A binder for this site on ribosomal protein S3AE, from Pseudomonadota, faces a mixed chemical surface. The target's helices place leucine and methionine among arginines, acids and glutamines, so covering the nonpolar groups also means accommodating polar neighbours that would otherwise interact with water.

The target sequence, which may be one domain of the protein, is: MTAPFPIRKECPPGACICERERLLQDIDADLRVLQLTLQEEKRLVERLENLVDLADLERMQARLHAQLGITLRIAPSLNEVRSMRGIGIVVDEQSGLCRKTRQAIPAAIRRSLEQRPEIAYAILNGNDLLRDA

The starting design, a 76-residue minibinder that meets the target through its first helix, is: PNNPGETEEERIKRMMKIILKDMLVEALKEQFWRQVLYTERAHRAGEPPTEEEKEIDRIIAILIAIAQAMLAILAQ

All structures and changes in binding described here are computed, and none is confirmed by measurement. Each step applies one or more edits to the template, meaning the best design so far.

## Step 1: Trp33 to Phe

Binder Trp33, which rests against target Glu40, Arg43 and Leu44, becomes Phe. The variant is predicted to be strongly affinity-lowering and is set aside. No reliable pose emerges, but the smaller ring plausibly cannot span the surface that the indole covers.

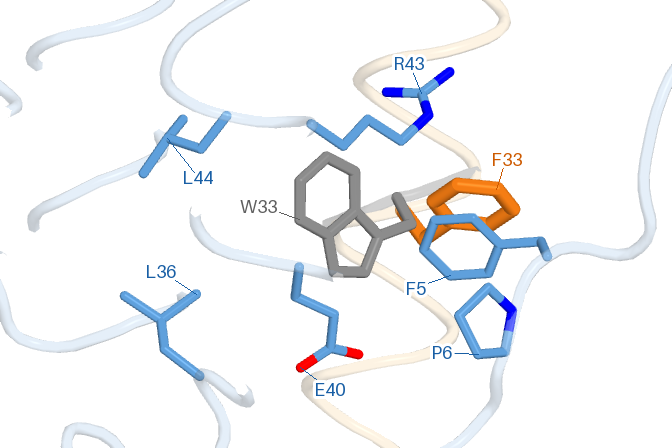
Trp33 to Phe is laid onto the template's pose near target Glu40, Arg43 and Leu44, with the old side chain gray, the new one orange and target residues blue. Here and below, any dashes link polar atoms that lie close in one sampled model; the text goes by what most predictions agree on, which may be fewer bonds.

## Step 2: His43 to Phe

Binder His43, in contact with target Val52, becomes Phe. The variant is expected to bind far less strongly than the template, and its position on the target is uncertain. A nonpolar ring might seem suited to valine, so the contact alone does not explain the loss.

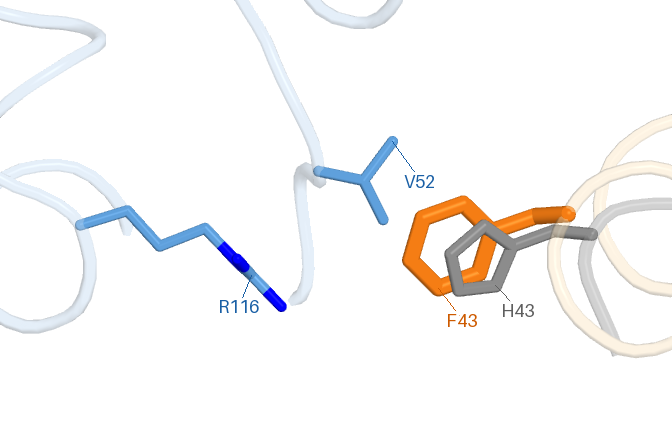
His43 to Phe is laid onto the template's pose beside target Val52 and Arg116.

## Step 3: Positions 21, 29 and 34

The binder edits are Lys21 to Arg, Lys29 to Thr and Arg34 to Met. Lys21 hydrogen-bonds to the backbone of target Ile27, while Arg34 has no steady partner. Lys29 bonds to the backbone of target Gln35 and forms a salt bridge with target Glu40.

Together the changes greatly decrease predicted affinity, leaving no dependable pose. Threonine is too short and lacks the charge to replace lysine's interactions, a possible cause that this combination cannot isolate.

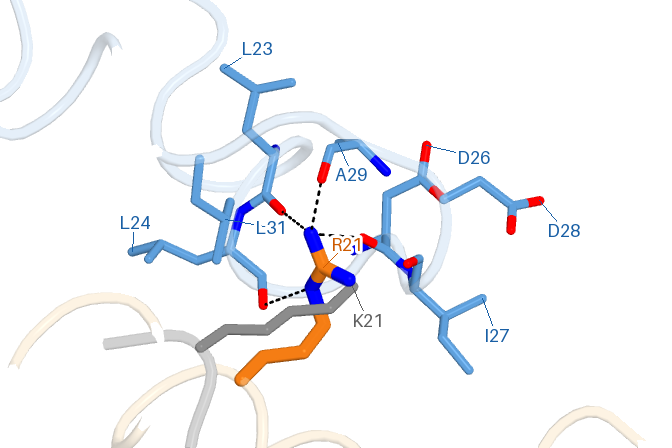
Lys21 to Arg is shown with target Asp26, Ile27, Ala29 and Leu31.

## Step 4: Glu26 to Arg

Binder Glu26, which only grazes target Gln35, becomes Arg. The substitution enhances computed affinity, and the variant becomes the template. Arg26 lies against target Phe5. The gain may come from that contact with an aromatic ring, or from removing an acid that has little to do at the interface.

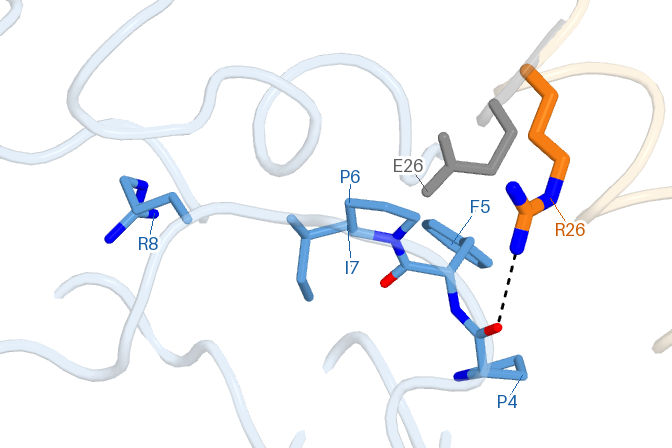
Glu26 to Arg is shown with the target segment from Pro4 to Arg8.

## Step 5: Positions 28, 31 and 37

This step combines Leu28 to Lys, Gln31 to Met and Leu37 to His in the binder. Leu28 contacts target Arg32 and Gln67, Gln31 hydrogen-bonds to that same Gln67, and Leu37 brushes target Arg43. Predicted binding deteriorates, and the template stays.

Lys28 puts a positive charge near target Arg32, Met31 touches target Gln67 without a hydrogen bond, and His37 has no steady contact. Binder Gln35 also loses its bond to target Gln67. Repulsion and lost bonds probably outweigh a new hydrogen bond between binder Trp33 and target Glu40.

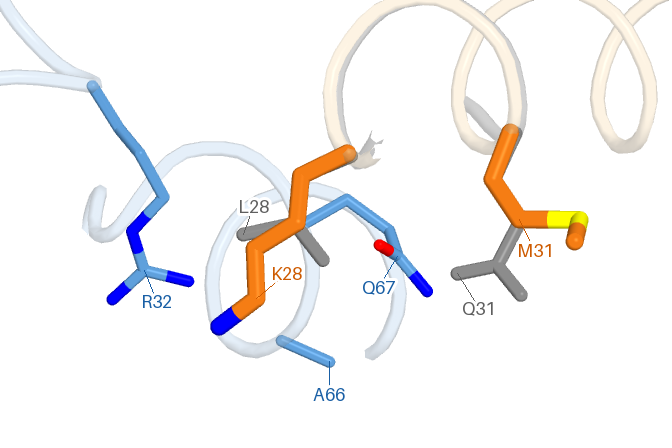
Leu28 to Lys and Gln31 to Met are shown with target Arg32, Ala66 and Gln67.

## Step 6: Trp33 to Lys

Lys replaces binder Trp33, whose ring covers target Glu40, Arg43 and Leu44. The prediction classes this variant as severely affinity-lowering.

Lys33 scarcely reaches target Glu40, and the pose shifts. Binder Lys21 loses its bond to target Ile27, while binder Lys29 and Phe32 lose packing against target Glu40 and Met60, respectively. Taken with step 1, this suggests that the broad indole helps seat the whole helix.

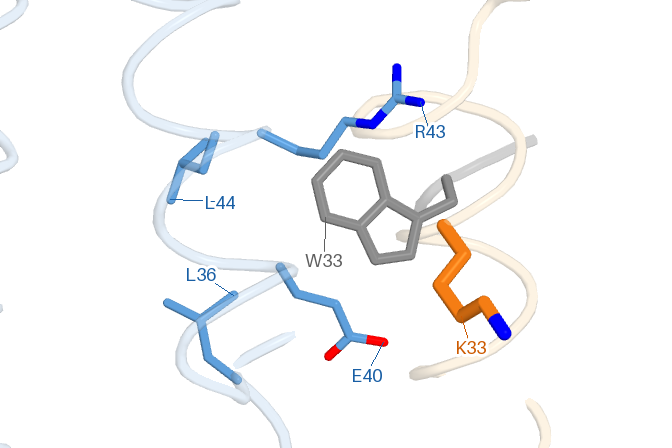
Trp33 to Lys is shown with target Leu36, Glu40, Arg43 and Leu44.

## Step 7: Positions 17, 25 and 28

The binder receives Lys17 to Tyr, Val25 to Ile and Leu28 to Ala. In the template, Lys17 touches target Ile27, Val25 meets target Leu31 and Gln35, and Leu28 meets target Arg32 and Gln67. The variant is computed to bind much less strongly.

Tyr17 keeps the Ile27 contact and Ile25 reaches target Ile7 and Leu31, but Ala28 makes only glancing contact. Lost leucine packing may be responsible, although the edits are not separated.

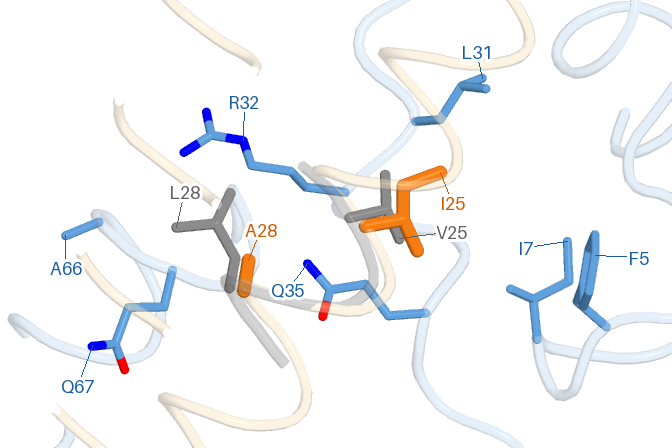
Val25 to Ile and Leu28 to Ala are shown with target Ile7, Leu31, Arg32, Gln35 and Gln67.

## Step 8: Lys21 to Gln

Binder Lys21, which in this template hydrogen-bonds to the target backbone at Asp26, Ile27 and Ala29, becomes Gln. The change leaves predicted affinity about the same and is not kept. Gln21 retains only the bond to Ile27, suggesting that a neutral donor can serve here.

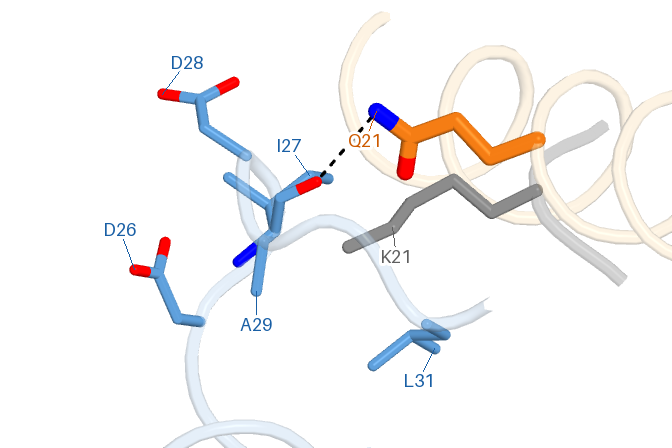
Lys21 to Gln is shown with target Asp26, Ile27, Ala29 and Leu31.

## Step 9: Lys17 to Val

Binder Lys17, lying against target Ile27, becomes Val. The substitution is roughly neutral for modelled affinity, so Lys17 stays. Val17 has no lasting target contact, which implies that the original one contributes little.

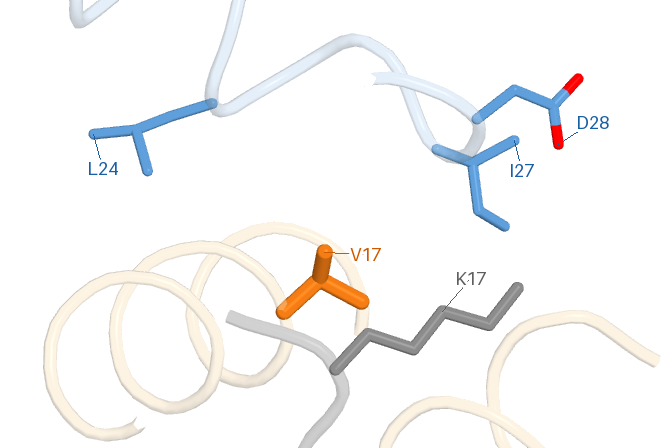
Lys17 to Val is shown with target Leu24, Ile27 and Asp28.

## Step 10: Positions 17, 29 and 35

The binder edits are Lys17 to Tyr, Lys29 to Arg and Gln35 to Met. Lys17 touches target Ile27, Lys29 links target Glu40 and the backbone of target Gln35, and binder Gln35 hydrogen-bonds to target Arg63 and Gln67.

Predicted binding deteriorates sharply, with no trustworthy pose. Methionine cannot reproduce the amide's hydrogen bonds, and arginine keeps lysine's charge but alters its geometry. Either could contribute, as could the tyrosine.

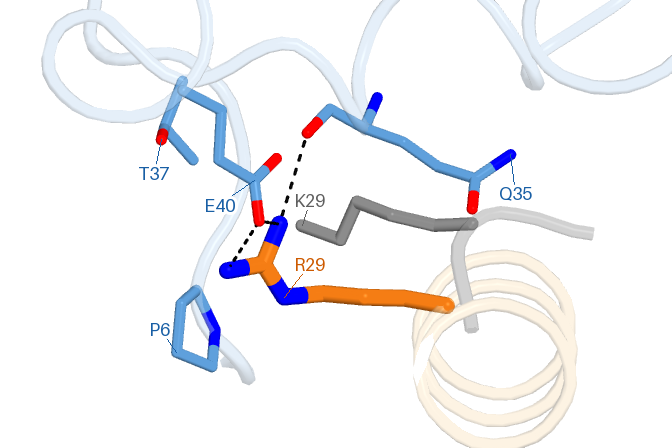
Lys29 to Arg is shown with target Pro6, Gln35, Thr37 and Glu40.

## Step 11: Gln31 to Ile

Binder Gln31, which touches and hydrogen-bonds to target Gln67, becomes Ile. This single edit is predicted to be strongly affinity-lowering, and the binder cannot be placed with confidence. The likely cause is loss of the amide's hydrogen bond, perhaps compounded by isoleucine's branching close to the backbone.

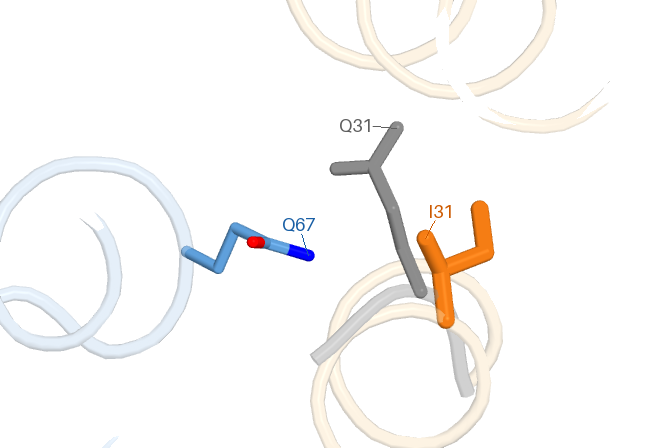
Gln31 to Ile is shown beside target Gln67.

## Step 12: Positions 22, 29 and 31

Asp22 to Ala, Lys29 to Arg and Gln31 to Leu enter the binder together. Asp22 skims target Pro4 and Phe5, Lys29 engages target Gln35 and Glu40, and Gln31 bonds to target Gln67.

The variant is expected to bind far less strongly than the template, and its contacts are unresolved. The result fits a need for a polar group at binder position 31, though the other edits may share responsibility.

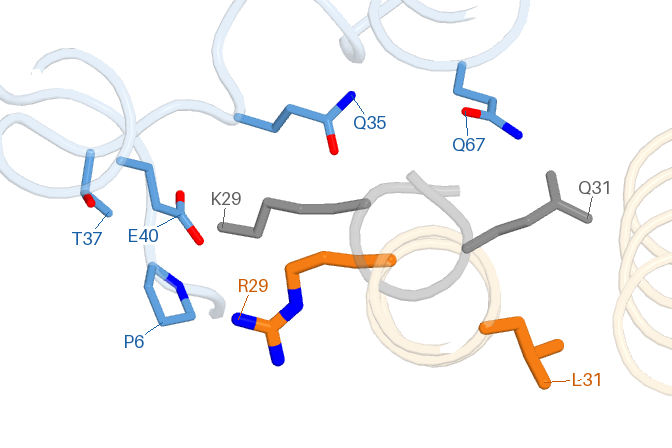
Lys29 to Arg and Gln31 to Leu are laid onto the template's pose near target Gln35, Glu40 and Gln67.

## Step 13: Arg26 to Ala

Binder Arg26, resting on target Phe5, becomes Ala. The change does not appreciably alter computed affinity, and the template keeps Arg. Ala26 makes no steady contact, so the gain in step 4 probably owes more to removing glutamate than to touching Phe5.

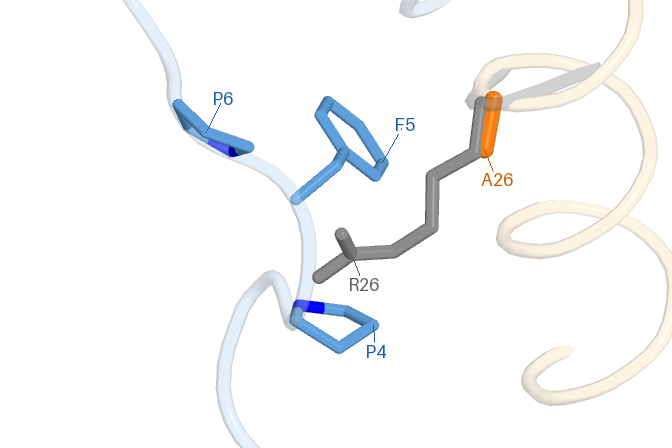
Arg26 to Ala is shown with target Pro4, Phe5 and Pro6.

## Step 14: Lys21 to Arg

Arg replaces binder Lys21, which bonds to the target backbone at Asp26, Ile27 and Ala29 and lies against target Ile27 and Leu31. The substitution enhances predicted affinity and is carried forward.

Arg21 keeps these contacts except the bond to Ala29. Its broad guanidinium may suit the backbone carbonyls, but the contacts do not clearly explain the gain. The loss in step 3 now seems more likely to stem from the other edits made there.

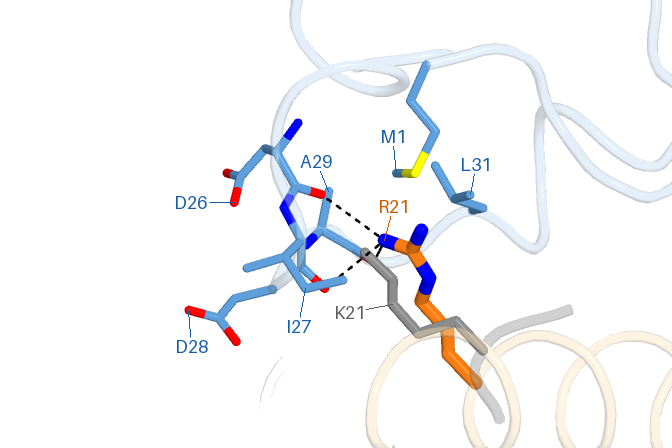
Lys21 to Arg is shown with target Met1, Asp26, Ile27, Ala29 and Leu31.

## Step 15: Positions 25, 39 and 45

The binder edits are Val25 to Asp, Thr39 to Asp and Ala45 to Gly. Val25 contacts target Arg32 and Gln35, Thr39 lightly touches target Arg47, Asp56 and Arg59, and Ala45 sits in a loop without a steady partner. Modelled binding improves, and all three edits join the template.

Asp25 lies against target Arg32 and hydrogen-bonds to target Gln35, Asp39 forms salt bridges with target Arg59 and Arg63, and Gly45 remains unengaged. There are apparent costs: Asp25 and Asp39 sit near target Asp30 and Asp56, respectively, binder Arg21 loses its bond to target Asp26 and its packing against Leu31, and binder Arg26 loses a bond to the backbone of target Pro4. The new polar interactions plausibly outweigh these, but no single edit can be credited.

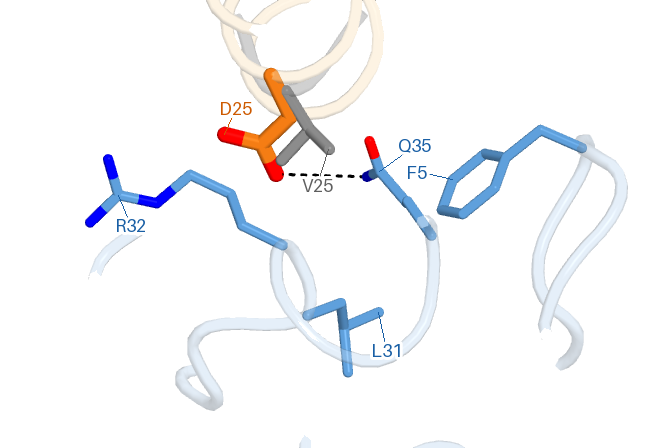
Val25 to Asp is shown with target Phe5, Leu31, Arg32 and Gln35.

## Step 16: Positions 22, 25 and 32

The binder receives Asp22 to Glu, Asp25 to Asn and Phe32 to Arg. Asp22 contacts target Pro4 and Phe5, and Asp25 meets target Arg32 and Gln35. Phe32 sits among target Leu44, Met60, Arg63, Leu64, Gln67 and Leu68.

The combination is computed to be severely affinity-lowering and yields no reliable pose. Placing a charge in a largely nonpolar pocket beside target Arg63 is the likeliest cause, although that edit is not tested alone.

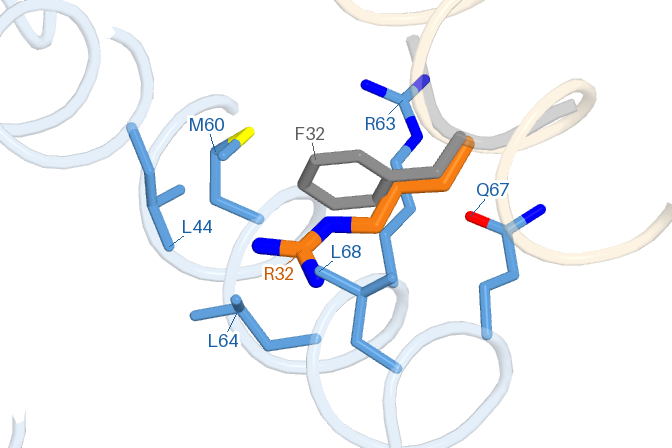
Phe32 to Arg is laid onto the template's pose among target Leu44, Met60, Arg63, Leu64, Gln67 and Leu68.

## Step 17: Glu40 to Arg

Binder Glu40, which forms a salt bridge with target Arg43 and lies along target Arg47, becomes Arg. The variant is predicted to bind far less strongly than the template. Its pose is uncertain, but reversing the charge presumably turns attraction to these arginines into repulsion.

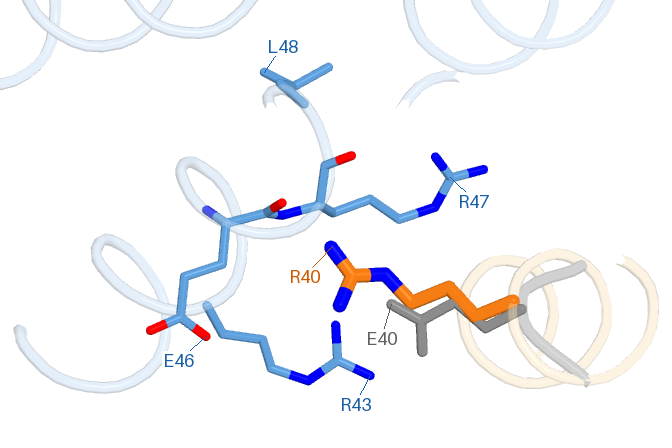
Binder Glu40 to Arg is laid onto the template's pose near target Arg43, Glu46, Arg47 and Leu48.

## The final design and its site

The best design is the template from step 15, which is predicted to bind far better than the start. It carries Lys21 to Arg, Val25 to Asp, Glu26 to Arg, Thr39 to Asp and Ala45 to Gly, and its interface is modelled with confidence.

Its sequence is: PNNPGETEEERIKRMMKIILRDMLDRALKEQFWRQVLYDERAHRGGEPPTEEEKEIDRIIAILIAIAQAMLAILAQ

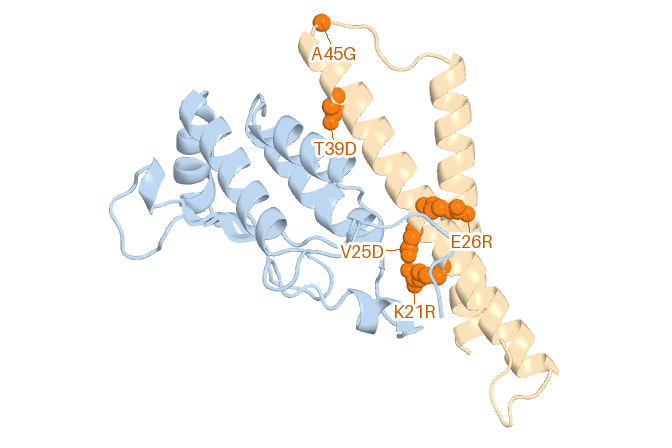
The final complex shows the target in pale blue and the binder in pale orange, with side chains that differ from the start as orange spheres.

The predictions favor a binder helix with an aromatic centre: Phe32 in the target's leucine and methionine pocket, and Trp33 across target Glu40, Arg43 and Leu44. Around it they favor hydrogen-bonding amides at binder positions 31 and 35, facing target Gln67, along with Leu28 for packing, Lys29 opposite target Glu40 and His43 beside target Val52. Toward the target's arginines they favor acids, namely binder Glu40, Asp39 and Asp25. The evidence for positions 25, 28, 29, 32, 35 and 39 comes only from contacts and combined edits.

Near the target's loops, Arg is preferred at binder position 21, position 26 does as well with Ala as with Arg, and position 17 tolerates Val. The predictions argue against shrinking binder Trp33, replacing His43 with Phe, making the interface amides nonpolar, keeping Glu at position 26, or directing positive charge into the nonpolar pocket or at the target's arginines.